The target is ribosomal protein S18-alanine N-acetyltransferase from a Solirubrobacterales bacterium.

Target sequence: MPNSGSNETAETPKPDLPPADRSDGPPIRAITFADLPAVSALERRSFTSPWSPGMFVLEMSKAGSVSLAADEAGRITGYVVLTRFDLAWHLMNVAVAPEGRRRGLATRLIEAALARIPAGSPVTLEVRPSNVPAIALYESLGFRARGFRKGYYPDTGEDALVMWRGDPERAGVPAAVLGDPPPGKH

Starting minibinder sequence: MEEFKRKLRQIVVDLGELPGFEPEFTRELFESYFEVILASPPEQARKIAERLEEGRRKLREAAAQ

Predicted structure:
Amino acid sequence: MPNSGSNETAETPKPDLPPADRSDGPPIRAITFADLPAVSALERRSFTSPWSPGMFVLEMSKAGSVSLAADEAGRITGYVVLTRFDLAWHLMNVAVAPEGRRRGLATRLIEAALARIPAGSPVTLEVRPSNVPAIALYESLGFRARGFRKGYYPDTGEDALVMWRGDPERAGVPAAVLGDPPPGKH
Amino acid sequence: MEEFKRKLRQIVVDLGELPGFEPEFTRELFESYFEVILASPPEQARKIAERLEEGRRKLREAAAQ
């Protein structure tokens, strides 16, 4: 399964559940403060520059934030953070534990987060160009490449590929201009 | 500032009573959260602290059930 929010986390069967049957997947719910140790542990396993626990608290405290986790019988197997920044929503983090990757969990998490913001809201993200599985996942969800930010990833020197779902100009972002994103993980 | 520091300490102590908040994690939470607050504009820092306190209260209420 593509792990869309991972810095190169990105990335082989048990039988997969059928597509489109949401009743067979784990419940997806808001992240609570009690989840912080588990979410932070998954973050550290998923990214080379993980958020600190304080950064998770910051994002969970914002009025314009959607922070969701997949809860498999008390175990956090994935999470997503979507935050309003300026005039657009920003997909900040998405991570899926290995046991959740083959079941389309990243797609479910992102779709659940998108369902909690106004319909038609423009959404943007940054992703490493080398993270081909994440790019493919985002494309399947309606994101398209719109530009890049030079030298965005200091550990590798990679530019960030900037992707948008919806129209950047509806968020007040001219097509030729890329604003500074809030801190995030992809 | 002294009132804010006292509230932050209490929040961290209360969170440390939850399952999974081992001492090393709780210390990291306190340190990183304090750094975030110090780096934030004062109005934003105040709002963040208020929302954390509300979340802490809800967690304590849920745990008491």
């Amino acid at each position: 399964m593509p792990n869309s929010g991972s810095n190169e986390t990105a990335e082989t069967p048990k039988p997969d559940l059928p597509p489109a049957d949401r009743s067979d997947g784990p419940p997806i719910r808001a992240i609570t403060f009690a989840d912080l140790p588990a979410v932070s542990a998954l973050e550290r396993r998923s990214f080379t520059s993980p958020w600190s626990p304080g950064m998770f608290v910051l994002e969970m405290s914002k009025a314009g934030s959607v922070s969701l986790a997949a809860d498999e019988a008390g175990r956090i197997t994935g999470y997503v953070v979507l935050t309003r920044f300026d005039l657009a929503w920003h997909l900040m983090n998405v991570a899926v534990a290995p046991e959740g990757r083959r079941r389309g969990l990243a797609t479910r998490l992102i779709e659940a987060a998108l369902a909690r913001i106004p319909a038609g809201s423009p959404v943007t993200l940054e992703v490493r160009p080398s993270n081909v599985p994440a790019i493919a996942l985002y494309e399947s969800l309606g994101f398209r490449a719109r530009g890049f930010r030079k030298g965005y990833y200091p550990d590798t020197g990679e530019d960030a590929l900037v992707m948008w779902r919806g129209d950047p100009e509806r968020a007040g972002v001219p097509a030729a201009v890329l604003g500074d994103p809030p801190p995030g993980k992809h | 500032m002294e009132e804010f520091k006292r509230k932050l300490r209490q929040i961290v102590v209360d969170l440390g009573e939850l399952p999974g908040f081992e001492p090393e994690f709780t210390r990291e939470l306190f340190e990183s959260y304090f750094e975030v607050i110090l780096a934030s504009p004062p109005e934003q820092a105040r709002k963040i602290a208020e929302r954390l306190e509300e979340g802490r209260r809800k967690l304590r209420e849920a745990a008491a059930q």

All structures and outcomes described here are computed predictions, and none has been tested by experiment.

## Design 1: positions 4 and 32

Following the introduction of tyrosine in place of Phe4 and aspartate in place of Ser32, the binder was predicted to bind more weakly than its parent, the starting sequence. Phe4, in helix 1, had made no consistent contact with the target, whereas Ser32, in helix 2, had hydrogen-bonded to the backbone of target Gly54. The mutant could not be placed reliably on the target, and this comparison alone could not separate the mutations. Neither was kept.

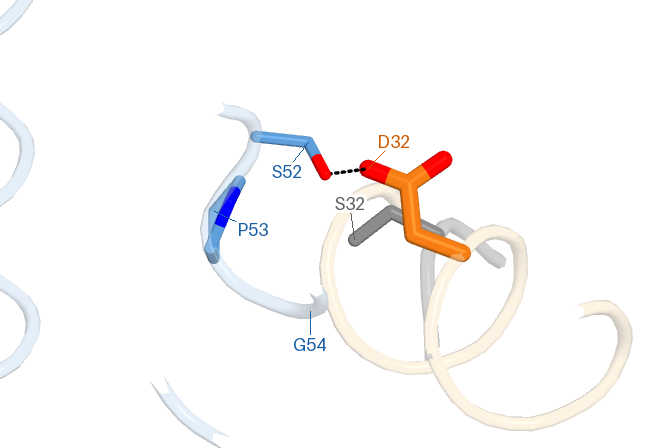
Aspartate (orange) in place of binder Ser32 (gray), with target Ser52, Pro53 and Gly54 in blue. In every panel, a dashed line is a polar contact in that particular model; the discussion ignores those that don't recur across predictions.

## Design 2: position 32

Upon introduction of aspartate in place of Ser32 alone, the complex was predicted to form less readily. Its geometry was again uncertain. A serine hydroxyl can donate a hydrogen bond, whereas a charged aspartate cannot and is costly to bury, which may explain the poor fit beside target Gly54. The parent was retained.

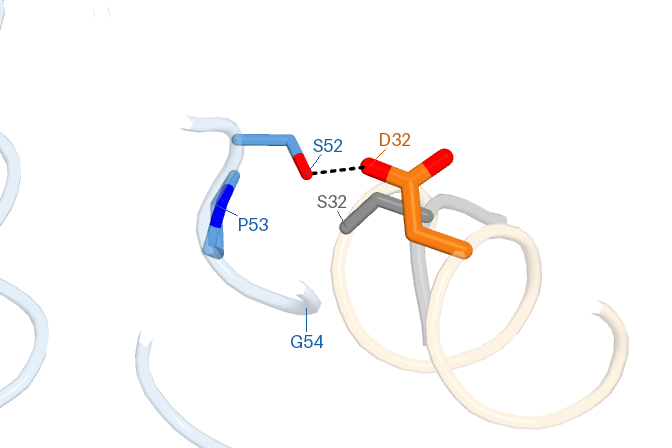
Aspartate in place of binder Ser32, with target Ser52, Pro53 and Gly54.

## Design 3: positions 51 and 55

With serine in place of Arg51 and asparagine in place of Gly55 engineered into helix 3, the target was predicted to find the binder an essentially unchanged partner. Arg51 had rested against target Ser61 and hydrogen-bonded to its backbone; the short serine only grazed it. Asn55, however, lay against target Phe33, which glycine had scarcely reached. Loss and gain may have cancelled, or both may have mattered little. Neither mutation was carried forward.

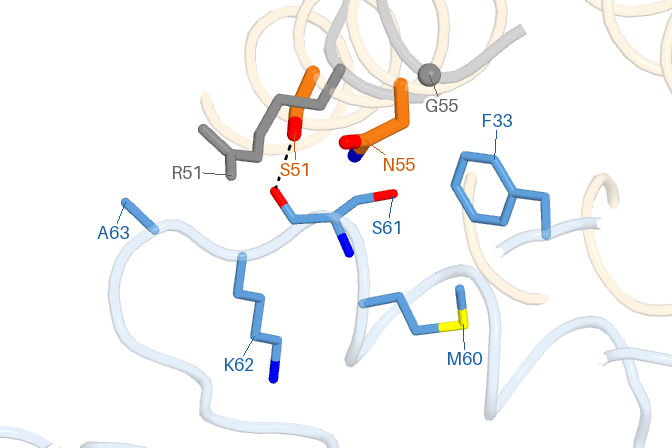
Serine and asparagine in place of binder Arg51 and Gly55, with target Phe33, Met60 and Ser61.

## Design 4: positions 28 and 32

When the binder was given threonine in place of Glu28 and aspartate in place of Ser32, predicted binding went down. Glu28, in helix 2, had formed a salt bridge with target Arg44 and leaned on target Pro53. Neutral threonine cannot form that bridge, but no dependable binding geometry emerged, and Asp32 was unfavorable alone, so threonine's own cost was unclear. The parent stood.

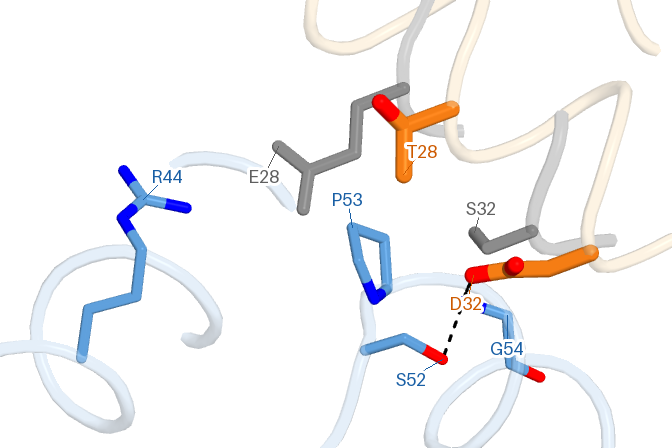
Threonine and aspartate in place of binder Glu28 and Ser32, with target Arg44, Pro53 and Gly54.

## Design 5: position 33

Following the introduction of serine in place of Tyr33, in helix 2, the binder was predicted to bind far more strongly. The tyrosine had pressed against target Gly54 and Val57, which serine only brushed. Elsewhere, binder Val36 gained contact with target Gly54, and binder Gln44 met target Leu58 and hydrogen-bonded to target Ser61. Binder Arg51 lost its hydrogen bond to that serine's backbone.

The bulky ring had probably kept neighboring residues from settling onto the target. A side chain can thus make contacts and still hinder the interface as a whole. This design became the parent.

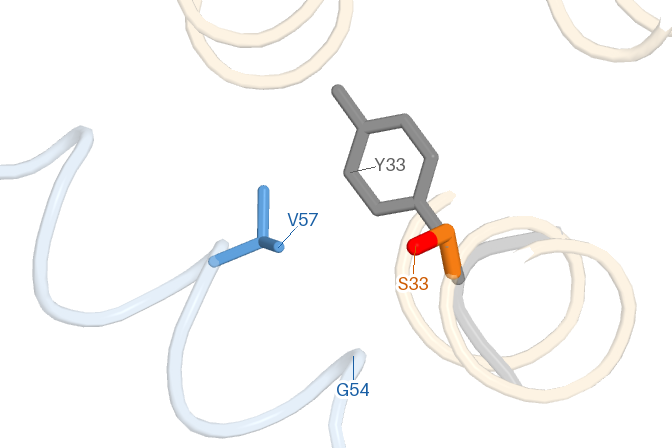
Serine in place of binder Tyr33, with target Gly54 and Val57.

## Design 6: positions 25 and 55

Upon introduction of isoleucine in place of Phe25 and valine in place of Gly55, the complex was predicted to form far less readily. Phe25, in helix 2, had nestled among target Leu36, Pro37, Ser40 and Pro53, while Gly55 had skimmed target Phe33. The mutant had no trustworthy placement. Isoleucine may have failed to fill the ring's space, or valine may have crowded the interface. Both were discarded.

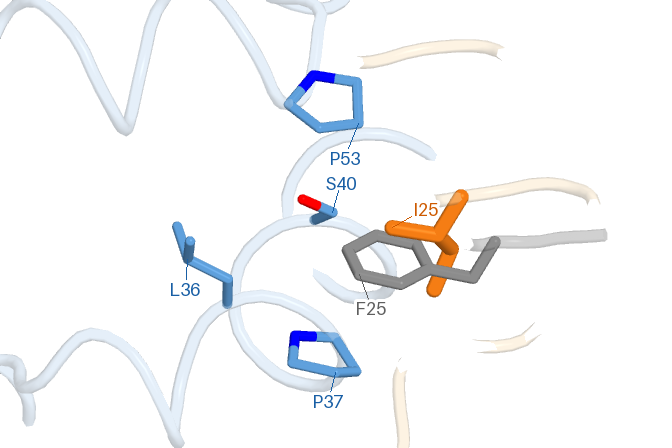
Isoleucine in place of binder Phe25, with target Leu36, Pro37, Ser40 and Pro53.

## Design 7: position 29

With tyrosine in place of Leu29 engineered into helix 2, the target was predicted to find the binder a much looser partner. Leucine had contacted target Pro53, and tyrosine reached target Leu36 and Val57 as well, so the contacts alone did not explain the loss. The larger ring may have strained the fit or buried its hydroxyl without a partner. Leu29 stayed.

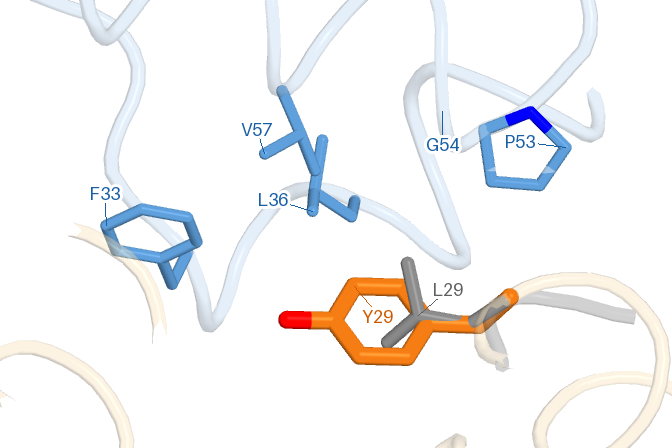
Tyrosine in place of binder Leu29, with target Leu36, Pro53 and Val57.

## Design 8: positions 21 and 51

When the binder was given tryptophan in place of Phe21 and histidine in place of Arg51, predicted binding went up sharply. In the loop after helix 1, Phe21 had covered target Ala34 and Pro37; tryptophan covered target Phe33 and Pro37. In the parent, Arg51 had contacted target Phe33, Met60 and Ser61 and hydrogen-bonded to the Met60 backbone. Histidine kept only the packing against Met60 and Ser61.

Binder Leu29 and Phe30 also gained contact with target Phe33. Better burial of that ring may have helped, although neither mutation could be credited alone. Both passed into the new parent.

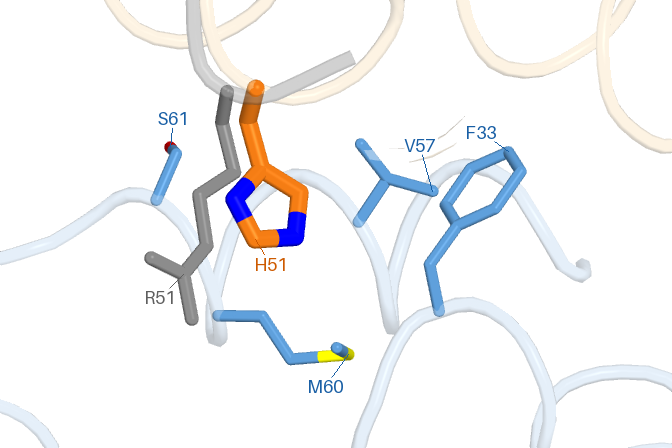
Histidine in place of binder Arg51, with target Phe33, Val57, Met60 and Ser61.

## Design 9: positions 19 and 21

Following the introduction of leucine in place of Pro19 and phenylalanine in place of Trp21, the binder was predicted to bind more strongly. Pro19, in helix 1, had made no lasting target contact, whereas leucine lay against target Phe33 and Ala34. The restored Phe21 returned to target Ala34 and kept Pro37.

Binder Val36, Gln44 and His51 gained contact with target Met55, Lys62 and Phe33, respectively, while binder Leu29, Phe30 and Leu59 lost touch with target Phe33. Leu19 plausibly took over covering this nonpolar patch, but its effect was not isolated. This design became the parent.

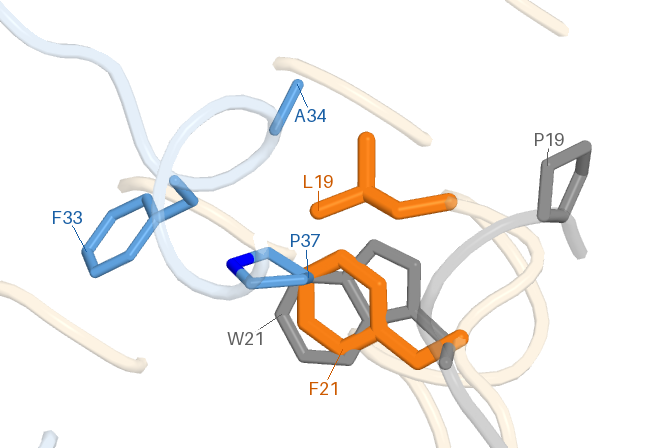
Leucine and phenylalanine in place of binder Pro19 and Trp21, with target Phe33, Ala34 and Pro37.

## Design 10: position 51

Upon introduction of leucine in place of His51, the complex was predicted to form about as readily. Both side chains rested on target Phe33, Met60 and Ser61, suggesting that histidine's polar ring was not essential there. The parent was retained.

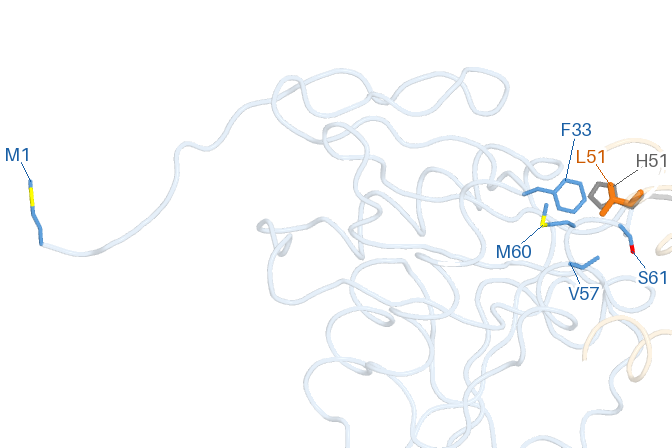
Leucine in place of binder His51, with target Phe33, Met60 and Ser61.

## Design 11: position 48

With valine in place of Ile48 engineered into helix 3, the target was predicted to find the binder much the same partner. Valine, also branched and nonpolar but one carbon smaller, still reached target Leu58. The extra carbon seemed dispensable, but the mutation was not adopted.

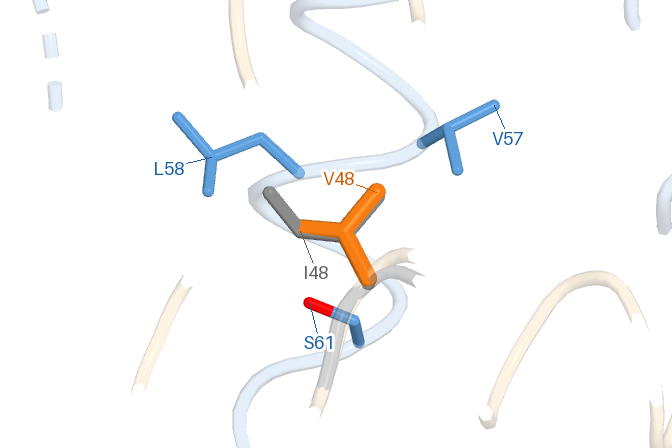
Valine in place of binder Ile48, with target Val57, Leu58 and Ser61.

## Design 12: positions 36 and 47

When the binder was given alanine in place of Val36 and serine in place of Lys47, predicted binding stayed roughly level. Val36, in helix 2, had fitted against target Gly54, Met55 and Leu58; alanine merely grazed Gly54 and Leu58. Position 47, in helix 3, brushed target Ser61 with either side chain. The contacts did not explain why thinner packing was tolerated. The parent stood.

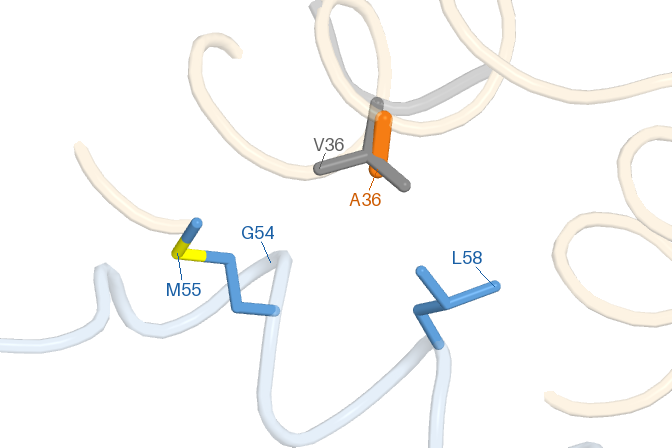
Alanine in place of binder Val36, with target Gly54, Met55 and Leu58.

## Design 13: position 51

Following the introduction of valine in place of His51, the binder was predicted to bind about as strongly as before. Valine retained contact with target Phe33 and Ser61 but not Met60, and binder Gln44 lost contact with target Lys62. Those contacts apparently contributed little. His51 was kept.

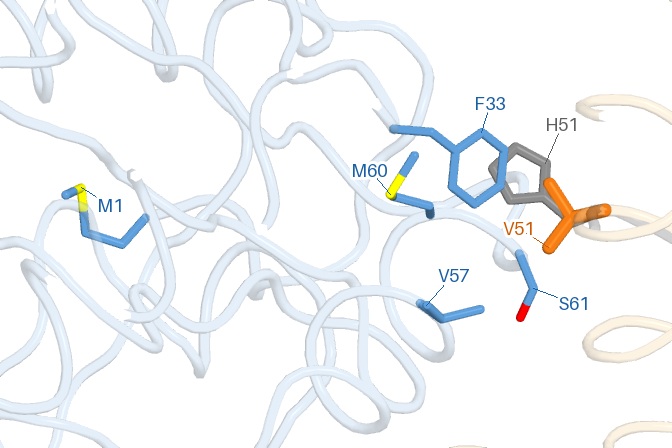
Valine in place of binder His51, with target Phe33, Met60 and Ser61.

## Design 14: position 5

Upon introduction of arginine in place of Lys5, in helix 1, the complex was predicted to form about as readily. Neither side chain engaged the target consistently, and the positive charge was conserved, which probably accounted for the result. The parent was unchanged.

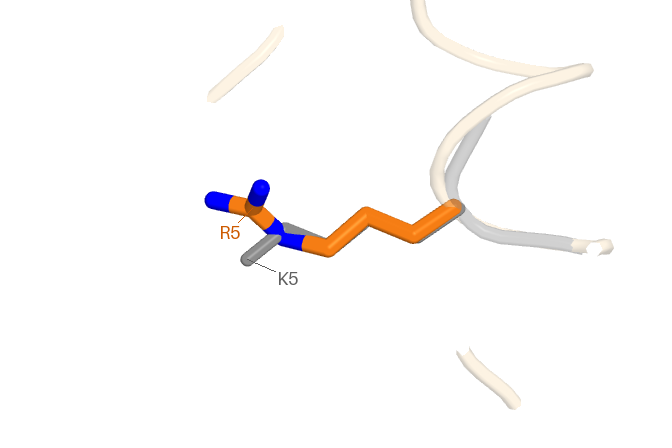
Arginine in place of binder Lys5, with no target residue near enough to be drawn.

## Design 15: position 52

With phenylalanine in place of Leu52 engineered into helix 3, the target was predicted to find the binder a roughly equivalent partner. Both side chains sat against target Phe33 and Val57, and binder Leu15 gained contact with target Phe33. Leucine presumably covered this surface adequately already, and it was retained.

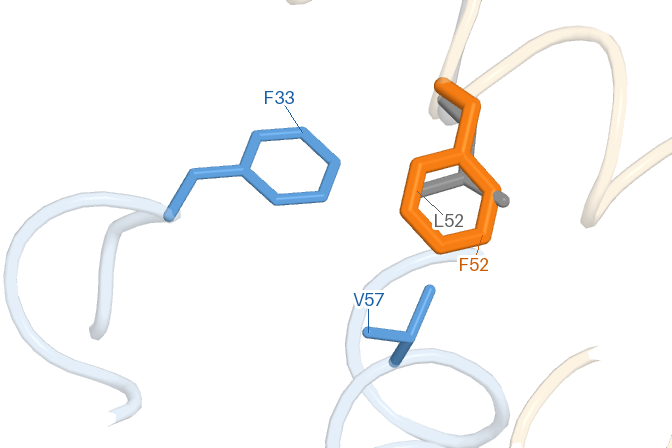
Phenylalanine in place of binder Leu52, with target Phe33 and Val57.

## What the predictions favored

The best overall was design 9, predicted to bind far better than the starting sequence. It carried leucine in place of Pro19, serine in place of Tyr33 and histidine in place of Arg51.

Final sequence: MEEFKRKLRQIVVDLGELLGFEPEFTRELFESSFEVILASPPEQARKIAEHLEEGRRKLREAAAQ

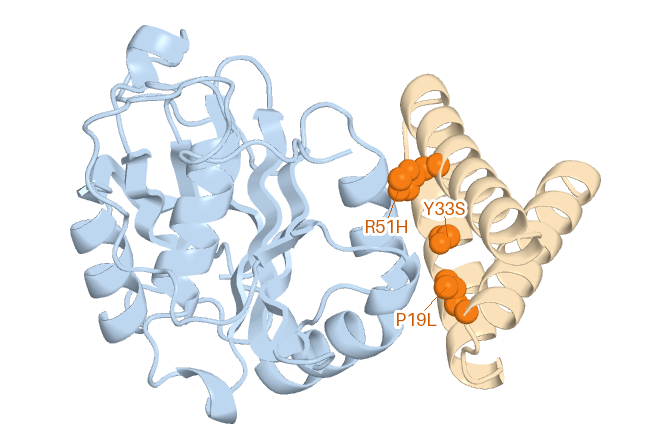
The final complex, with the target pale blue, the binder pale orange and the side chains that differ from the start as orange spheres.

The predictions favored a largely nonpolar binding face. Binder Leu19 and Phe21 covered target Phe33, Ala34 and Pro37, while binder Phe25 and Leu29 met the surface around target Leu36 and Pro53. Binder Val36, Ile48 and Leu52 lay along the target helix bearing Val57 and Leu58. Polar links ran from binder Glu28 to target Arg44, from binder Ser32 to the target Gly54 backbone, and from binder Gln44 to target Ser61.

The clearest preference was for a small serine over tyrosine at binder position 33. Helix 3 was more permissive, accepting isoleucine or valine at 48, histidine, leucine or valine at 51, and leucine or phenylalanine at 52. The predictions argued against aspartate at 32, tyrosine at 29, and the combination of isoleucine at 25 with valine at 55. Near target Pro53 and Gly54, they favored a close fit without added bulk or buried charge.